Biochemist: The target is a DUF6036 domain-containing protein from Planctomycetota.

Target sequence: MKLDSHALTVIDALLAEEIPFLVVGSYSSNVYGIPRSTKDADLVIELRDKSVLSLNKHLPQSFHLDPQLRIETATGTTRNVISIDGTAFLIELFRLSQDPHDQERFHRRIKATVEGRDVWIPTAEDVVITKLRWAYHLARSKDIDDVRNVLALRQTRLDWDYLHRWTLEHGTEELLAEVMMDVPPPEALNELS

Starting minibinder: MELREFERGGLRHLRAIIDVPANSFRKLQRAIKRMRRLMKEYEELGARLEANLLERPDNSIITMTLIYPPAQEEGGRELFDRLVQVLRDVFE

Backbone model:
């Protein structure tokens, strides 16, 4: 797993403040699917009673944490943005919501070691569930591509009962089935060898 | 709570600005959930809702702006009054 050095700097700040976090978005699907380049890093954070401004004492002067929490009214998500001098790379800090799946995904997060740091990532199942949800509501084709790639590499190793439960809850079962139609069955791939 | 209105780009803008305690994020989550339900109830207006929270050490400032076509003035004002009431219910 590779993370941009700017994302690791923010992770170091989160670790120093003991703020629980989860790497989401393209970096999380890259772990389980086919890696693609990304222009930003997305993190879910659990601030509890801390101010996001507490990160400022751990950030280099070139990092600018916007104190304005942005609210996406279509999904109800909230985020702060960190911009960095000399690059268009952004780090987005999403606040952990009370949504039942957001909570479940956060509690199920897996620890990985990345360049000597503890980094938390979602399970492959929760990447699929989340990306289908975003694709269904926001019509984002890159989310569908990410899901397709995770399924192509991992379909025989996924907890399908867990996937079924949450896609049913979210109304995304038909979308999952449509994406699965584009994924080669494992037997077809092995027949060529 | 401060209420403002203006026109920009041929659209009506109704804005509420409210000063809230610094650690009001949980209350904000409740307000957003109720506002999203209202936006769905009035989706025929073609309205858009913008919102943000400016975090400061001692307090936070919520800005909420409803944007709609002038032809929908009656429904837009009705929706805005209900959105303002959500802010009052949650934060006052």
């Amino acid at each position: 797993m590779k993370l941009d050095s700017h994302a690791l700097t923010v992770i170091d700040a989160l670790l120093a403040e003991e703020i629980p976090f989860l790497v989401v978005g393209s970096y999380s699907s890259n772990v389980y699917g086919i890696p693609r380049s990304t222009k930003d890093a997305d993190l879910v954070i659990e601030l509890r009673d801390k101010s996001v401004l507490s990160l400022n004492k751990h950030l280099p002067q070139s990092f600018h944490l916007d104190p304005q929490l942005r609210i996406e009214t279509a999904t109800g998500t909230t985020r702060n943005v960190i911009s960095i001098d000399g690059t268009a790379f952004l780090i987005e800090l999403f606040r952990l919501s009370q949504d039942p799946h957001d909570q479940e995904r956060f509690h199920r997060r897996i620890k990985a070691t990345v360049e000597g740091r503890d980094v938390w990532i979602p399970t492959a199942e929760d990447v699929v569930i989340t990306k289908l949800r975003w694709a269904y509501h926001l019509a984002r084709s890159k989310d569908i591509d990410d899901v397709r790639n995770v399924l192509a590499l991992r379909q025989t190793r996924l907890d399908w009962d867990y996937l079924h439960r949450w896609t049913l809850e979210h109304g995304t079962e038909e979308l999952l089935a449509e994406v699965m139609m584009d994924v080669p069955p494992p037997e077809a791939l092995n027949e060529l060898s | 709570m401060e209420l403002r209105e203006f026109e920009r780009g041929g659209l009506r803008h109704l804005r509420a600005i409210i000063d809230v305690p610094a650690n009001s994020f949980r209350k904000l989550q409740r307000a957003i959930k109720r506002m999203r339900r209202l936006m769905k109830e009035y989706e025929e207006l073609g309205a858009r809702l913008e919102a943000n929270l400016l975090e400061r050490p001692d307090n936070s400032i919520i800005t909420m702006t409803l944007i709609y076509p002038p032809a929908q003035e009656e429904g837009g004002r009705e929706l805005f009054d209900r959105l303002v009431q959500v802010l009052r219910d949650v934060f006052e």

All structures and binding effects here are computed, not measured, and may be mistaken.

Does predicted binding get worse or better with the Q29V mutant?

Structural biologist: Most likely neither. Gln29, in the binder's first helix, hydrogen-bonds to the backbone of target Leu96. Valine has no polar group to do that and finds no lasting contact, so the bond seems dispensable. The starting design remains the running best.

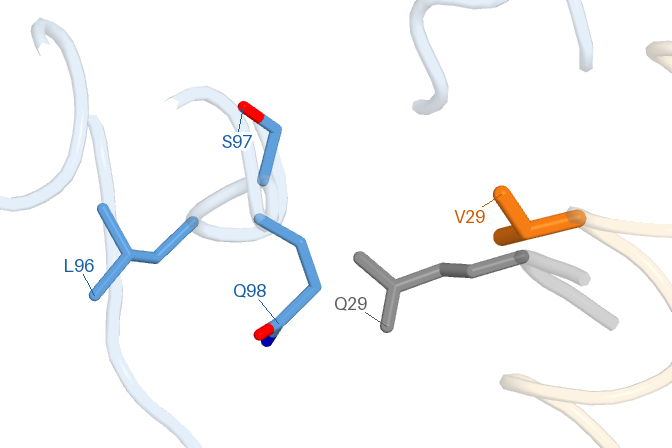
Q29V near target Leu96, Ser97 and Gln98, with the old side chain gray, the new one orange and target residues blue. Each close-up shows one of several predicted models, with close polar atoms joined by dashes; only those that persist from model to model count as bonds in the text.

Biochemist: What verdict would you give A51Y+L53W?

Structural biologist: Unfavourable; predicted binding goes down. In the binder's third strand, Ala51 and Leu53 pair backbone to backbone with target Ile71 and Leu69 and rest against them. The mutant cannot be placed reliably on the target. The large rings may crowd the strand pairing, though either could be responsible. Neither stays.

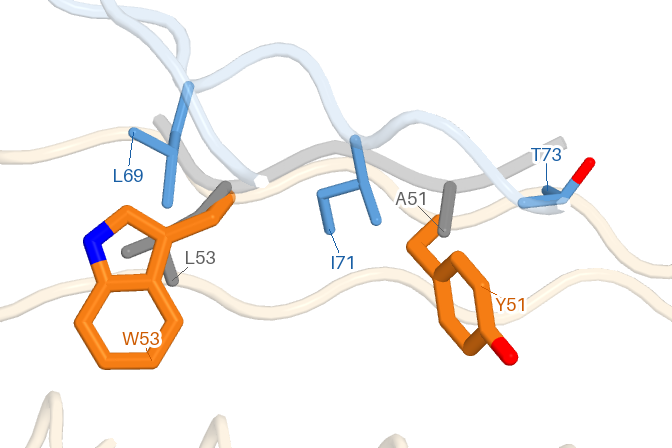
A51Y+L53W with target Leu69, Ile71 and Thr73.

Biochemist: Tighter or looser after L53M?

Structural biologist: Much tighter, by prediction. Like leucine, binder Met53 pairs with the backbone of target Leu69 and packs against that residue, so the contacts alone don't explain the gain. Perhaps a flexible, unbranched hydrophobic chain fits the space better. This becomes the running best.

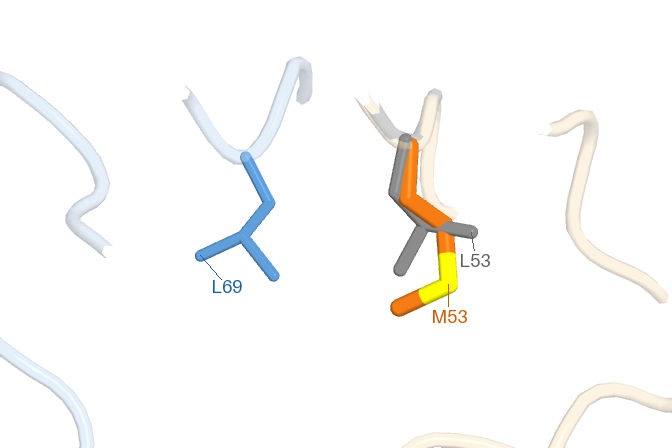
L53M beside target Leu69.

Biochemist: Is binding better or worse with R36M+N52S?

Structural biologist: Better, the prediction says. Arg36, in the binder's first helix, hydrogen-bonds to the target backbone at Thr73, Ala74 and Thr75. Methionine gives up those bonds and the packing on Thr73, but still lies against Thr75 and Gly76. On the binder's strand, Ser52 keeps the hydrogen bond and packing that asparagine has with target Gln68. Burying a neutral chain may cost less than burying a charge, but I can't divide the credit. Both carry forward.

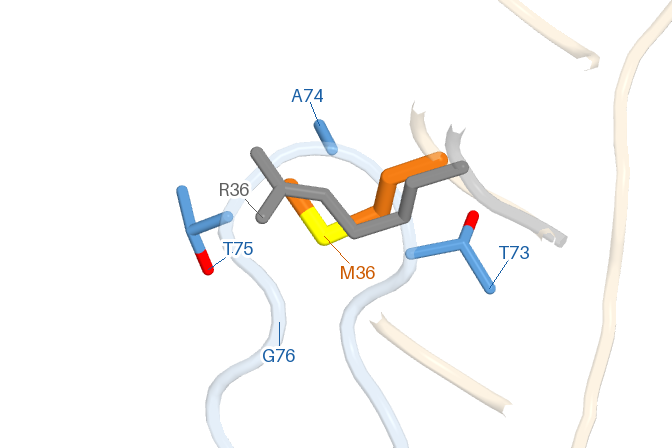
R36M against target Thr73, Ala74, Thr75 and Gly76.

Biochemist: And your verdict on M39R+L79V?

Structural biologist: Favourable; modelled binding goes up. Met39, further along the binder's first helix, has no stable hold on the target. Arginine reaches target Ala74, packing on it and donating a hydrogen bond to its backbone. Binder position 79, in the second helix, stays off the interface with either residue. Arg39 is the likelier cause, though untested alone, and both join the running best.

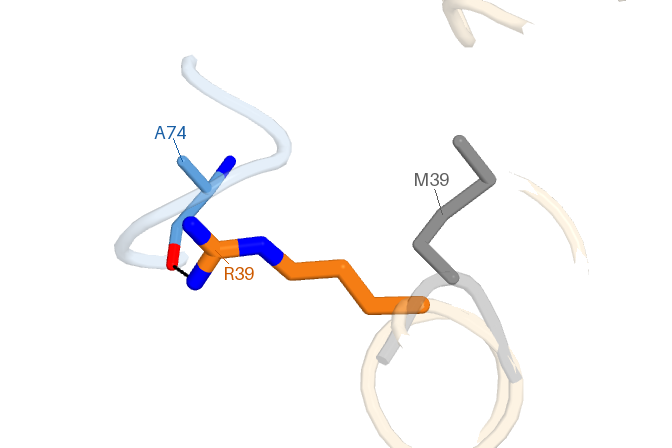
M39R next to target Ala74.

Biochemist: Does R26L+Y42L tighten or loosen binding?

Structural biologist: It is expected to loosen it. Both sit in the binder's first helix. Position 26 only grazes target Gln98, as arginine or leucine, and the faint contact of Tyr42 with target Thr73 disappears. Such marginal changes don't account well for the decline, and the pair is dropped.

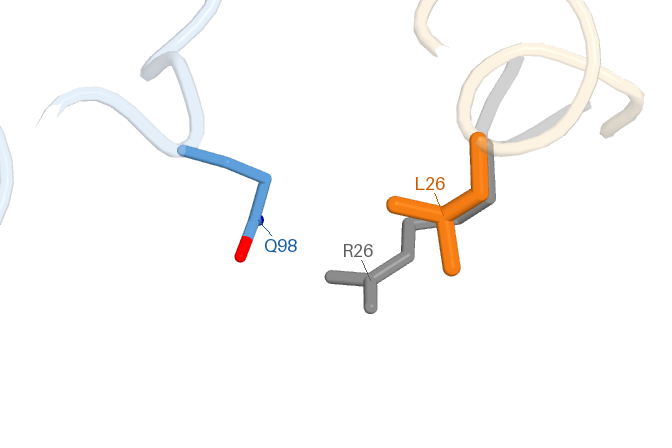
R26L near target Gln98.

Biochemist: Which way does binding move with I32V+L49M?

Structural biologist: It gets worse, most likely. Binder position 32, in the first helix, still packs on target Ile71. Position 49, on the third strand, keeps its packing and backbone hydrogen bond with target Thr73. With the partners unchanged, I can only suggest that the shorter valine or the reshaped chain at 49 fits less snugly. The running best stands.

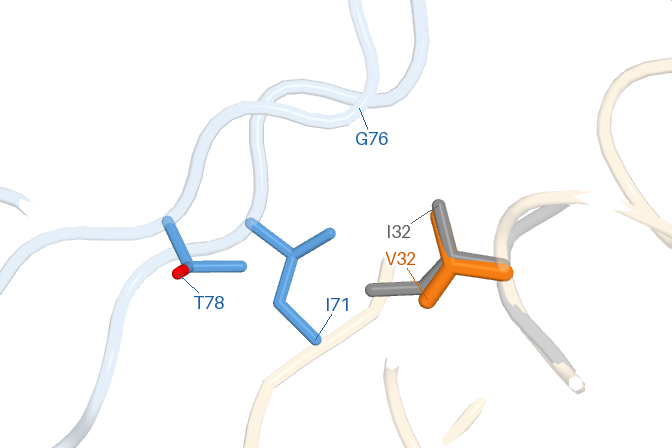
I32V with target Ile71, Gly76 and Thr78.

Biochemist: How would you judge L54V?

Structural biologist: Unfavourable; computed binding falls. Leu54, on the binder's third strand, covers target Pro67 and Gln68, whereas valine reaches only Gln68. Binder Pro57 also comes away from the target's Leu53. Valine generally suits strands, but here leucine's extra length seems to matter more, so leucine stays.

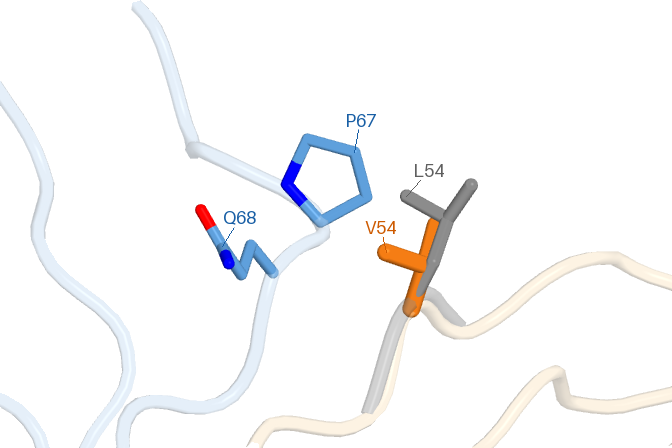
L54V beside target Pro67 and Gln68.

Biochemist: Tighter or looser with F25N?

Structural biologist: Tighter, in the model. Phe25, in the binder's first helix, packs on target Leu69, Thr78 and Arg95. Asparagine instead touches target Leu47 and hydrogen-bonds to Arg95 and the backbone of Arg48, while its own backbone bonds to Asp49. Binder Asn23 and Arg26 also engage that target loop.

In exchange, binder Leu28 leaves target Ile71, Gln29 loses its bond to target Leu96, and Ser52 stops packing on target Gln68. A small polar residue apparently lets this end of the helix settle against the loop. This is the new running best.

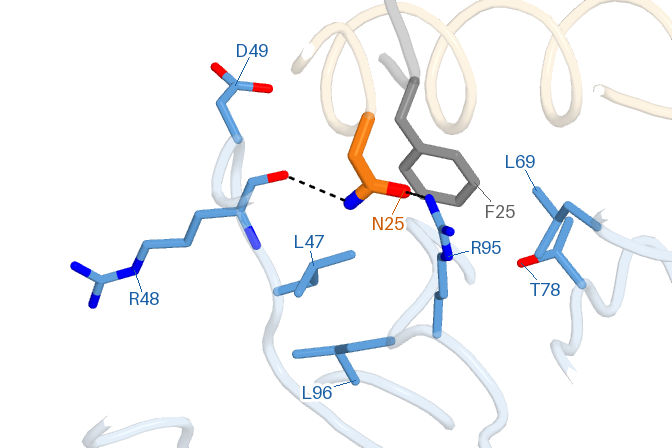
F25N among target Leu47, Arg48, Asp49, Leu69, Thr78 and Arg95.

Biochemist: Does N23Q+I32M make binding worse or better?

Structural biologist: Far worse, as predicted. Asn23, in a binder loop, packs on target Asp49 and hydrogen-bonds to the backbone of Ser51. The longer glutamine keeps the packing but bonds to the Asp49 backbone instead. Binder Met32 adds target Thr78 to isoleucine's contacts with Ile71 and Gly76. Meanwhile binder Arg26 loses its packing on target Arg48 and Asp49 and its backbone bond to Asp49. Either longer chain might be displacing the helix, and neither is kept.

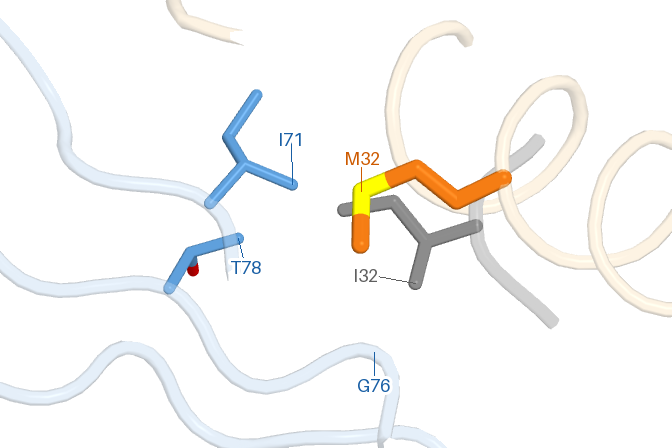
I32M with target Ile71, Gly76 and Thr78.

Biochemist: What is the verdict on M36T?

Structural biologist: Neutral; predicted binding is flat. Binder Met36 lies on target Thr75 and Gly76, while the shorter threonine merely brushes Thr73, Ala74 and Gly76. The methionine's packing therefore seems to contribute little. The running best keeps Met36.

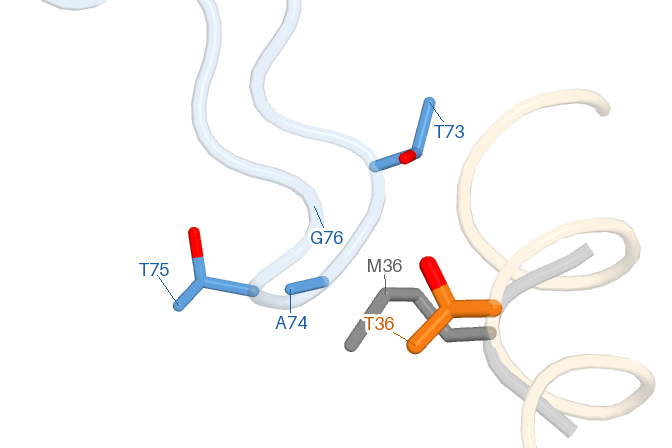
M36T near target Thr73, Ala74, Thr75 and Gly76.

Biochemist: Is the complex tighter or looser after M53K?

Structural biologist: Much looser, by prediction. Lysine preserves the binder's pairing and packing with target Leu69, but loses the backbone hydrogen bond that Met53 now makes to target Gln68. It also brings a positive charge close to target Arg95, and binder Arg26 slips off the target loop. Repulsion and the cost of a charge in a hydrophobic spot are plausible causes. Methionine stays.

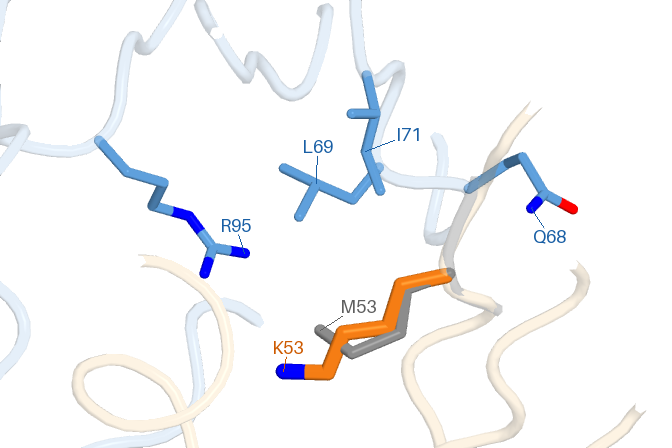
M53K with target Gln68, Leu69, Ile71 and Arg95.

Biochemist: Better or worse binding with M53F+R56I?

Structural biologist: Most likely far worse. Binder Phe53 retains methionine's contacts with target Gln68 and Leu69, and position 56, on the same strand, only skims the target's Leu53 before and after. Binder Glu55 gains a hydrogen bond to target Ser51, but Ser52 loses its bond to target Gln68 and Pro57 leaves target Leu53. A rigid ring may shift the strand, though the mutations aren't separated. Both are discarded.

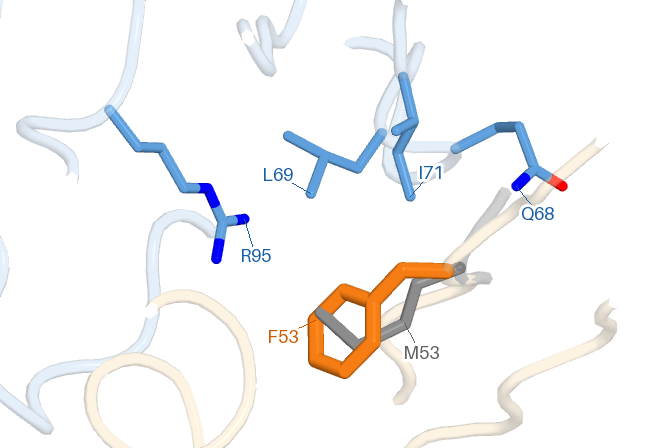
M53F with target Gln68, Leu69, Ile71 and Arg95.

Biochemist: How do you rate M53R+L54V?

Structural biologist: Strongly unfavourable; modelled binding drops a long way. Binder Arg53 still pairs with target Leu69, but loses the backbone bond to Gln68 and sits near the like-charged Arg95. Val54 again misses target Pro67, and binder Arg26 lets go of the target loop. New contacts from binder Ser52 to target Gln68 and from Glu55 to target Ser51 don't compensate. Both mutations probably hurt, given the lysine and valine single mutants, so the running best is unchanged.

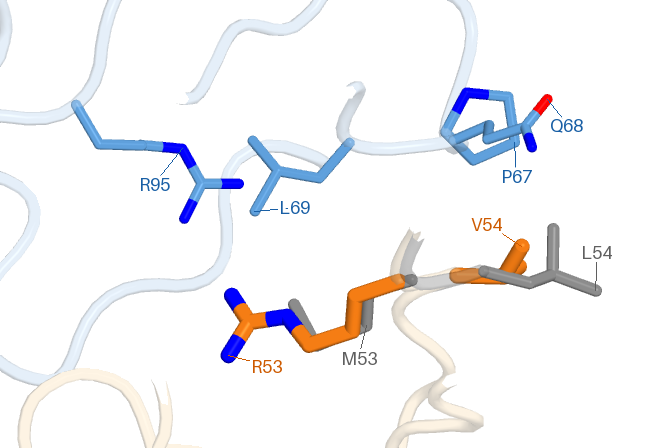
M53R+L54V with target Pro67, Gln68, Leu69 and Arg95.

Biochemist: Tighter or looser for I32Y+M36T?

Structural biologist: Far looser, according to the model. Binder Tyr32 abandons target Ile71 to lie along Thr73, Thr75 and Gly76, hydrogen-bonding to the backbone at Thr73 and Gly76. Binder Thr36 has no persistent contact. Binder Leu28 and Gln29 recover their earlier partners, but Asn25 loses its bond to target Arg48 and Arg26 loses contacts with the same loop. Since M36T alone is neutral, I suspect the bulky tyrosine of repositioning the helix. Neither carries forward.

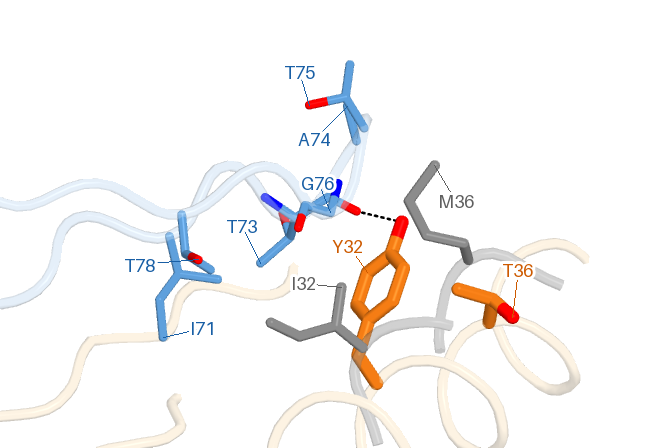
I32Y+M36T with target Ile71, Thr73, Ala74, Thr75, Gly76 and Thr78.

Biochemist: Does binding get worse or better with K33Q+R56F?

Structural biologist: Neither, most likely. In the binder's first helix, Gln33 packs on target Gln98 as lysine does. On the strand, Phe56 has the same glancing contact with target Leu53 as arginine. Binder Pro57 loses its packing there at no evident cost. These positions appear tolerant, and the running best is retained.

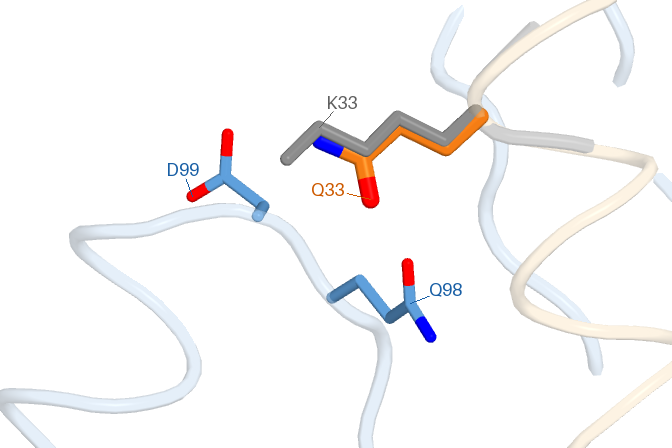
K33Q near target Gln98 and Asp99.

Biochemist: Which design is best overall?

Structural biologist: The one carrying F25N+R36M+M39R+N52S+L53M+L79V. It is predicted to bind far better than the start, with a confidently modelled interface.

Final minibinder: MELREFERGGLRHLRAIIDVPANSNRKLQRAIKRMMRLRKEYEELGARLEASMLERPDNSIITMTLIYPPAQEEGGREVFDRLVQVLRDVFE

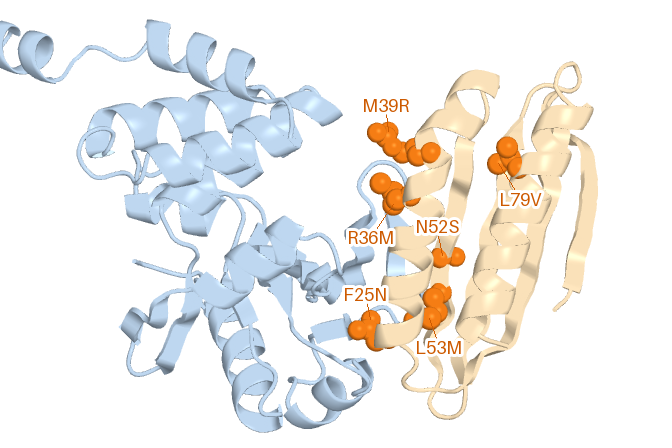
The whole final complex, with the target pale blue, the binder pale orange and side chains that differ from the start as orange spheres.

Biochemist: So what does this target want from a binder?

Structural biologist: The predictions favor a strand that pairs with the target from Pro67 to Thr73, with a helix packed alongside. On that strand, binder position 53 does best with flexible, uncharged methionine against target Leu69, and position 54 with a leucine long enough to reach target Pro67. Binder Ala51 rests on target Ile71, Ser52 hydrogen-bonds to target Gln68, and Glu55 forms a salt bridge with target Arg95.

On the helix, they favor a small polar asparagine at 25, which with Asn23 and Arg26 holds the target loop from Leu47 to Ser51. Isoleucine at 32 suits target Ile71, and arginine at 39 reaches target Ala74, although neither position is varied alone. Binder positions 33, 36 and 56 look more forgiving.

The predictions argue against a positive charge at binder position 53, near target Arg95, and against shortening Leu54. Aromatic rings at 32, 51 or 53 also look risky, though each comes with a second mutation. Fresh hydrogen bonds elsewhere don't appear to make up for disturbing the strand pairing or the hold on the target loop.